The target is the FeS cluster biogenesis domain-containing protein.

Target sequence: MELHSGTFNPEDFPWQGLTLTPAAAAHIRELAAKQPGILGVRLSVKQTGCAGFGYVLDTVREPDKDDLVFEAEGAKLFVPLKAMPFIDGTEVDYVQEGLNQLFKFHNPKAQNECGCGESFGV

Starting minibinder: SPREARELRGAVRRMRRDNAALLDEMERQAGEPDSPMRRYIADMRRRLARMAAAKLRRAPELQ

Structure prediction before any mutation:
Amino acid sequence: MELHSGTFNPEDFPWQGLTLTPAAAAHIRELAAKQPGILGVRLSVKQTGCAGFGYVLDTVREPDKDDLVFEAEGAKLFVPLKAMPFIDGTEVDYVQEGLNQLFKFHNPKAQNECGCGESFGV
Amino acid sequence: SPREARELRGAVRRMRRDNAALLDEMERQAGEPDSPMRRYIADMRRRLARMAAAKLRRAPELQ
């Protein structure tokens, strides 16, 4: 019997951590309730060229062994350890813009964020 | 536990390796000295060093 799931407690690291607004937490709980086996969402980054990064959000059925997990109000946000230098301190929100509902990310370490919150620059 | 400690150390090594490789590549592509990109790379290297030196504990089970 394996005693660990492959995730790490954010309190073990010298960082602020990521947070969820109540709206983001509510939507993550809805996603997890829709299908058995969905634990929450995972936020990572990808380089989008020479000077920018994009946020990548996925649903999680099985955490990666190097993921951190942040919990708020019954919602789980998984973050790969390697993403933390780039996105530590990010607030995850969920908003309605017109007919669309989408996650938005407010990263205090980003110098240039688009208004939609889908990418940031250095 | 000793097993958990080994797993945590492995995760930190992988994080350091992958990010160091990324930052090295970004530095190879960076242009002028003292640019915003080079300052960002230097800051990220410092942050990685602090994170790698921190005492780590594994998260509780997710049940």

All structures and effects of sequence changes described here are computed predictions, not measurements.

## Leu48 to aspartate

L48D, in the binder's second helix, ranks worse than the starting sequence. Leu48 rests against target Pro85, whereas the aspartate mutant cannot be placed reliably on the target, leaving no contacts to explain the decline. The parent sequence, meaning the best so far, is unchanged.

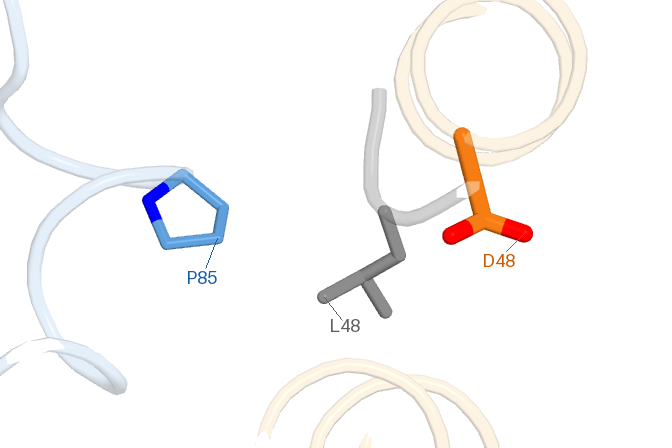
L48D beside target Pro85, with the old side chain gray, the new one orange and the target residue blue. These views use one predicted model apiece and draw its polar contacts as dashes; a bond that most other predictions lack is treated as absent in the text.

## Arg50 to proline

R50P is predicted to be damaging. Binder Arg50 has no steady partner on the target, yet the mutant's placement becomes uncertain. Proline lacks a backbone amide hydrogen and probably disturbs the second helix.

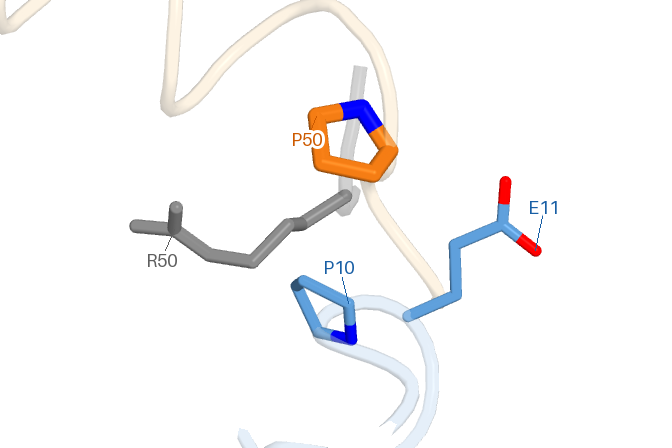
R50P with target Pro10 and Glu11.

## Lys55 to leucine

K55L makes binding far more likely, by the model. Lys55, late in the second helix, only grazes target Asp12; leucine settles against target Phe13, Trp15 and Leu81, a hydrophobic patch that plausibly prefers an uncharged partner. The binder shifts, its Arg58 gaining a hydrogen bond to the backbone of target Asp12 and its Tyr40 leaving target Phe86. This mutant becomes the parent sequence.

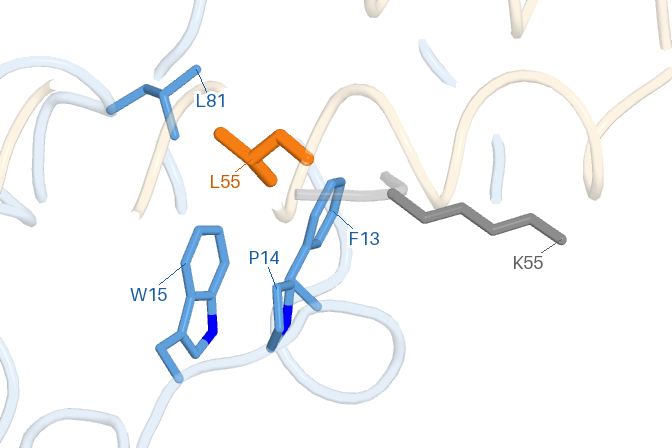
K55L with target Phe13, Pro14, Trp15 and Leu81, the old binder superimposed on the new pose.

## Met44 to phenylalanine

M44F ranks about level with the parent sequence and is not kept. In the second helix, Met44 touches target Phe86, and the ring reaches Pro85 as well. Losses elsewhere, including the contact of binder Met51 with target Trp15, may offset this addition.

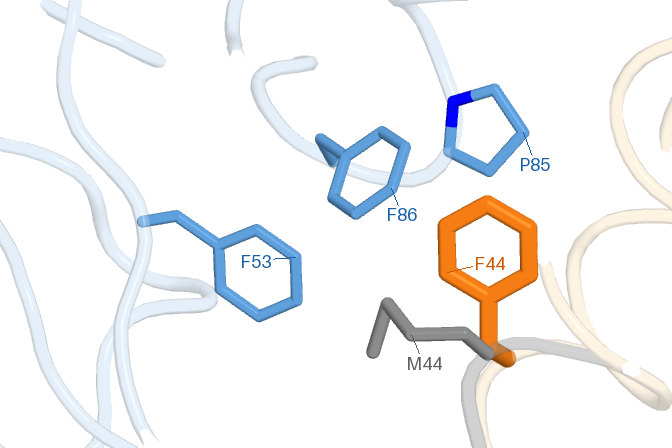
M44F with target Phe53, Pro85 and Phe86.

## Arg47 to methionine

R47M is predicted to be tolerated, without advantage. The second-helix arginine only brushes target Pro85 and Lys109. Methionine lies more firmly against the proline, but this apparently adds little, and arginine stays.

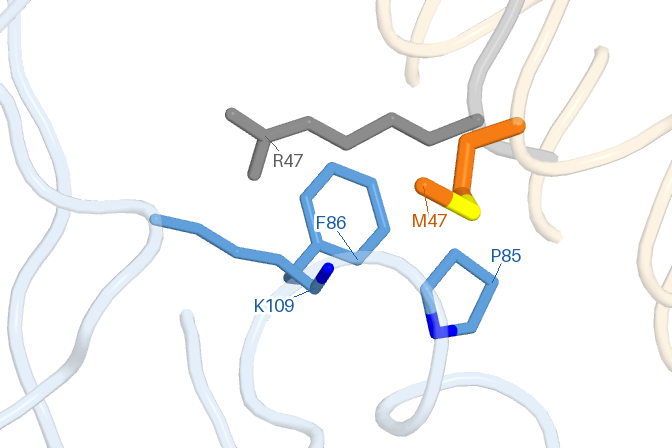
R47M with target Pro85, Phe86 and Lys109.

## Arg3 to glutamate

R3E leaves the ranking essentially unchanged and is set aside. Neither side chain, at the start of the first helix, keeps a contact with the target, which probably explains the indifference to charge.

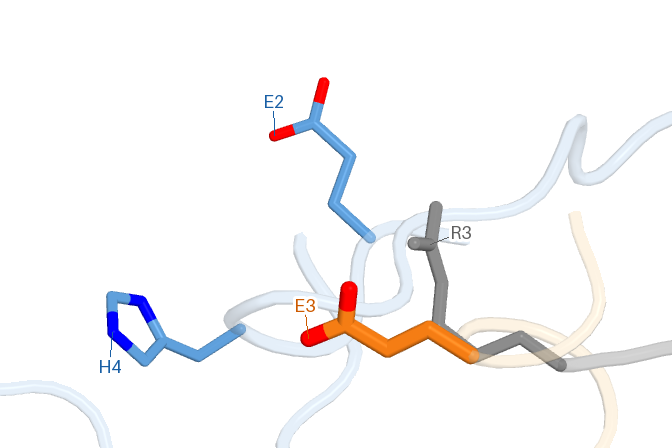
R3E with target Glu2 and His4.

## Arg14 to glutamate

R14E is predicted to weaken binding. From the first helix, Arg14 forms a salt bridge with target Asp66 while lying against the like-charged Lys65. Glutamate reverses the arrangement, pairing with Lys65 and approaching Asp66, and binder Asp18 loses its packing against target Lys82. The original pairing appears to suit this loop better and is retained.

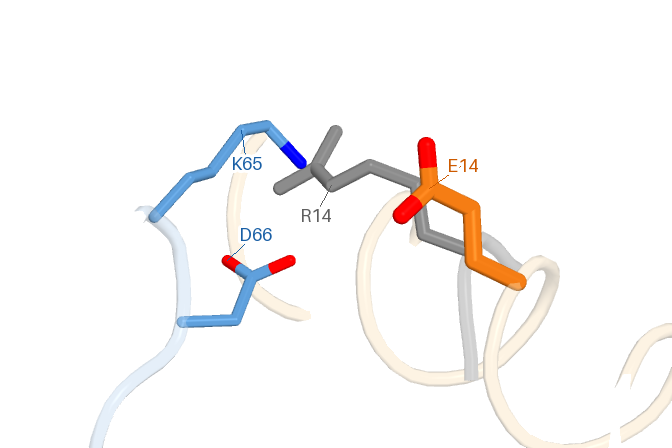
R14E with target Lys65 and Asp66.

## Leu48 to aspartate alongside Leu55

L48D, now made in the sequence carrying K55L, is superior by the score. Here Leu48 hardly reaches target Pro85, while aspartate sits against it. Other binder residues gain contacts too: Tyr40 with target Gly121, Met44 with target Phe53 and Arg47 with target Pro85.

The same change ranks worse in the starting sequence, so its value seems to depend on the pose adopted with Leu55. The double mutant becomes the parent sequence.

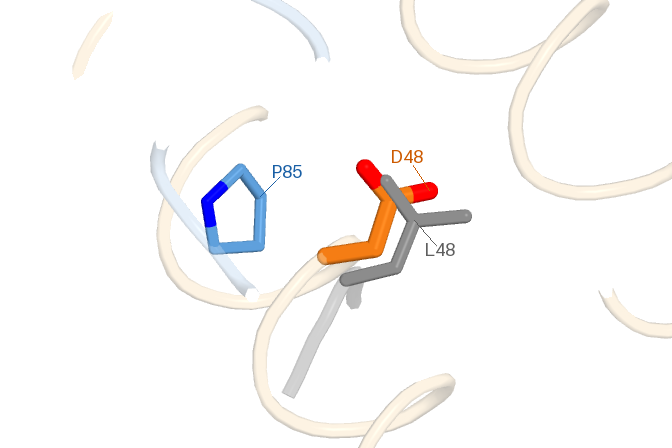
L48D with target Pro85.

## Asp48 to glutamate

With D48E, the model finds binding about as likely as before. The longer acid touches target Phe86 in addition to Pro85, but binder Arg47 loses its contact with that proline. The exchange appears even, and Asp48 remains.

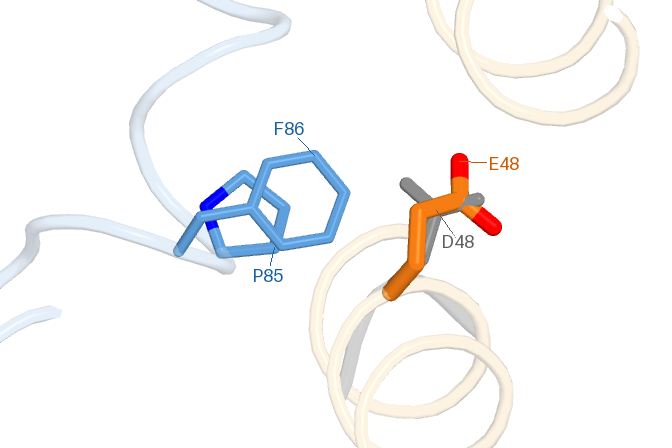
D48E with target Pro85 and Phe86.

## Leu55 to isoleucine

L55I is equivalent by the score. Both isomers contact target Pro14 and Trp15, with leucine also reaching Leu81 and isoleucine Phe13. The patch seems to accept either aliphatic shape; the parent sequence keeps leucine.

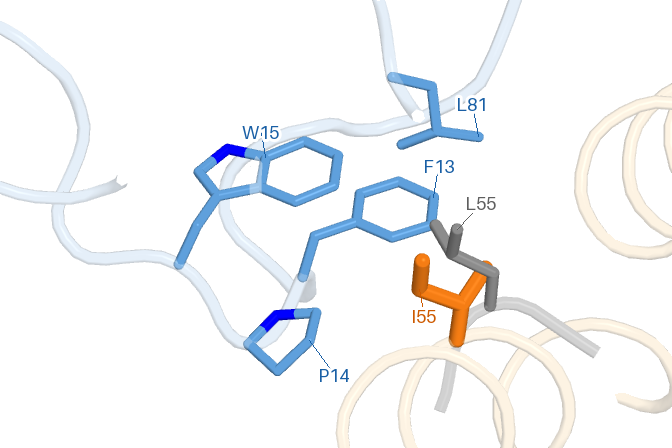
L55I with target Phe13, Pro14, Trp15 and Leu81.

## Met15 to phenylalanine

M15F ranks far worse and is rejected. Met15, in the first helix, fits against target Leu81, Lys82 and Pro85, while the mutant yields no dependable complex. Since both side chains are hydrophobic, shape is the likely cause: a rigid ring may not fit where flexible methionine does.

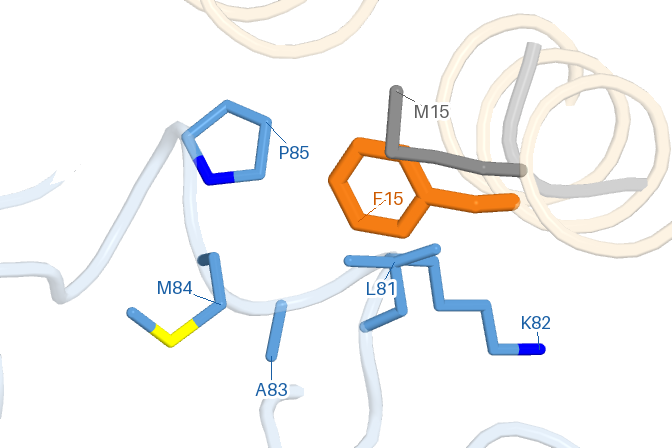
M15F superimposed on the parent's pose, with target Leu81, Lys82, Ala83, Met84 and Pro85.

## Ala11 to tyrosine

A11Y is inferior by the score. Tyrosine preserves this first-helix position's contact with target Asp66 and adds Met1, but binder Arg14 parts from target Lys65, and binder Leu55 from target Pro14. The extra bulk may nudge the binder out of position, and alanine is retained.

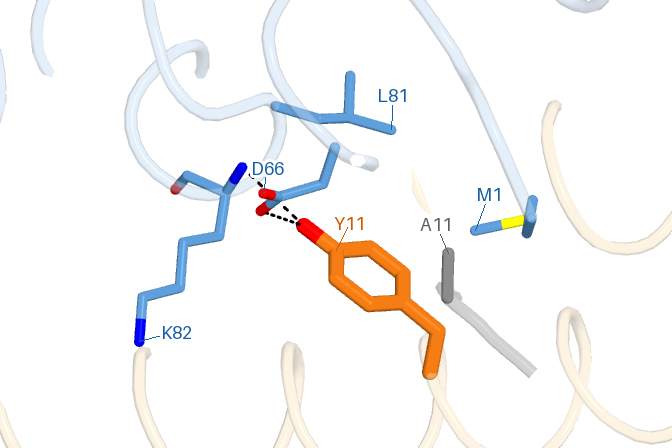
A11Y with target Met1, Asp66, Leu81 and Lys82.

## Pro36 to tyrosine

P36Y has little predicted effect and is not adopted. Pro36, at the head of the second helix, leans on target Val122. Tyrosine merely skims that residue and target Ala51, Asn112 and Gly121. Binder Asp43 and Met44 take over from Met37 against target Val122, apparently without net gain.

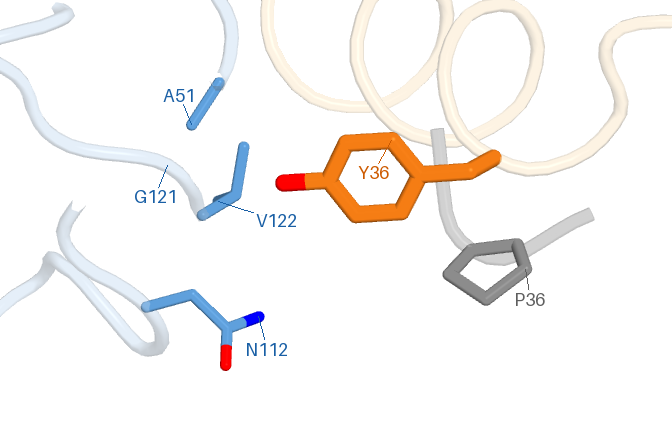
P36Y with target Ala51, Asn112, Gly121 and Val122.

## Met37 to tyrosine

M37Y ranks alongside the parent sequence, which stands. This second-helix position trades target Val122 for Ala51, and binder Arg58 picks up target Phe13. Neither set of loop contacts seems preferred.

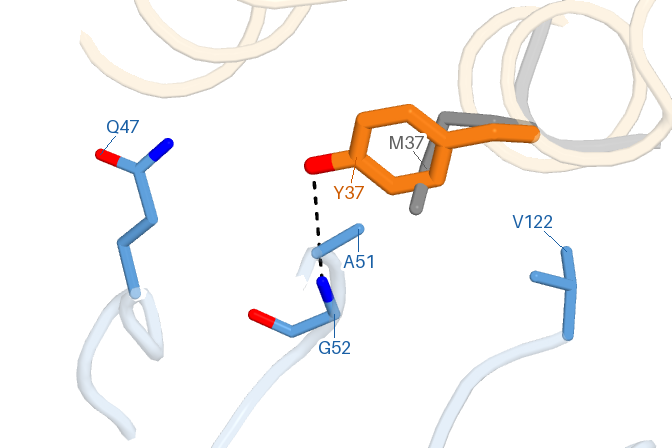
M37Y with target Gln47, Ala51, Gly52 and Val122.

## Asp18 to tyrosine

D18Y is predicted to be neutral and is not carried forward. Asp18, in the first helix, forms a salt bridge with target Lys82; tyrosine lies against the lysine without pairing its charge. The bridge may contribute little, or packing by the ring may compensate.

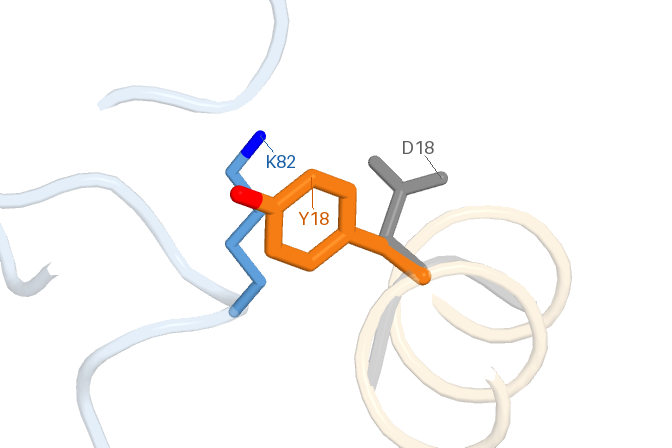
D18Y with target Lys82.

## Met44 to lysine

M44K is predicted to weaken binding greatly. Binder Met44 nestles against target Phe53 and Phe86, and with lysine the model finds no convincing arrangement. Given the earlier tolerance of phenylalanine, the cost of burying a charge is a reasonable explanation. Methionine stays.

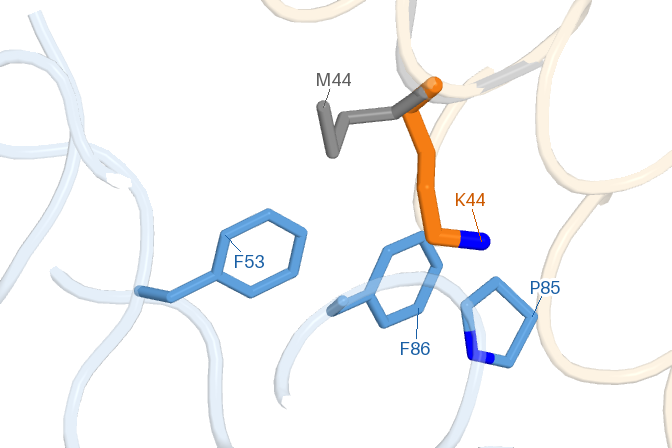
M44K superimposed on the parent's pose, with target Phe53, Pro85 and Phe86.

## Pro36 to isoleucine

P36I makes no appreciable difference to the ranking and is not kept. Isoleucine gives up proline's contact with target Val122, which also exchanges binder Met37 for Met44. As with tyrosine, little seems to depend on position 36.

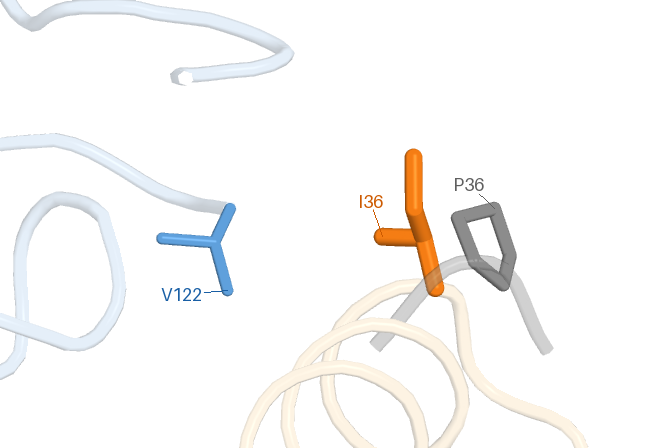
P36I with target Val122.

## What the target asks of a binder

The best design carries K55L and L48D. It ranks far better than the starting sequence, and its interface is predicted with confidence.

Final sequence: SPREARELRGAVRRMRRDNAALLDEMERQAGEPDSPMRRYIADMRRRDARMAAALLRRAPELQ

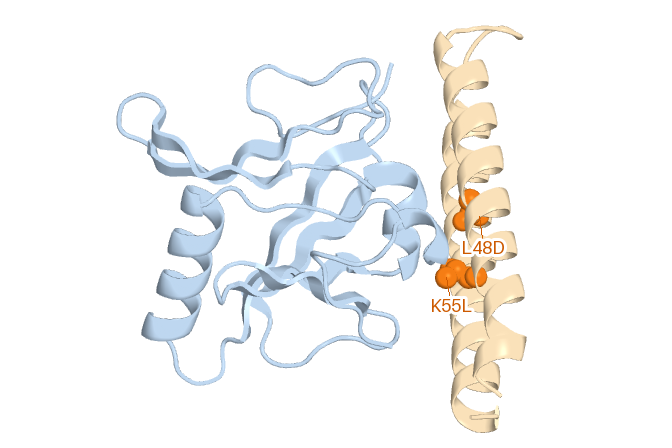
The final complex, with the target pale blue, the binder pale orange and the side chains changed by L48D and K55L as orange spheres.

The predictions favor hydrophobic side chains at three binder positions: leucine or isoleucine at 55, against target Pro14 and Trp15; flexible methionine at 15, against target Leu81, Lys82 and Pro85; and methionine or phenylalanine at 44, against target Phe86. Around these, they favor Arg14 paired with target Asp66 and a small residue at binder position 11. Aspartate or glutamate suits position 48, beside target Pro85, although the advantage appears only with Leu55 present.

By the same predictions, a binder should avoid lysine at 44 or 55, bulky rings at 11 or 15, glutamate at 14 and proline within the helix at 50. Positions 3, 18, 36, 37 and 47 accept the changes tried, without predicted benefit.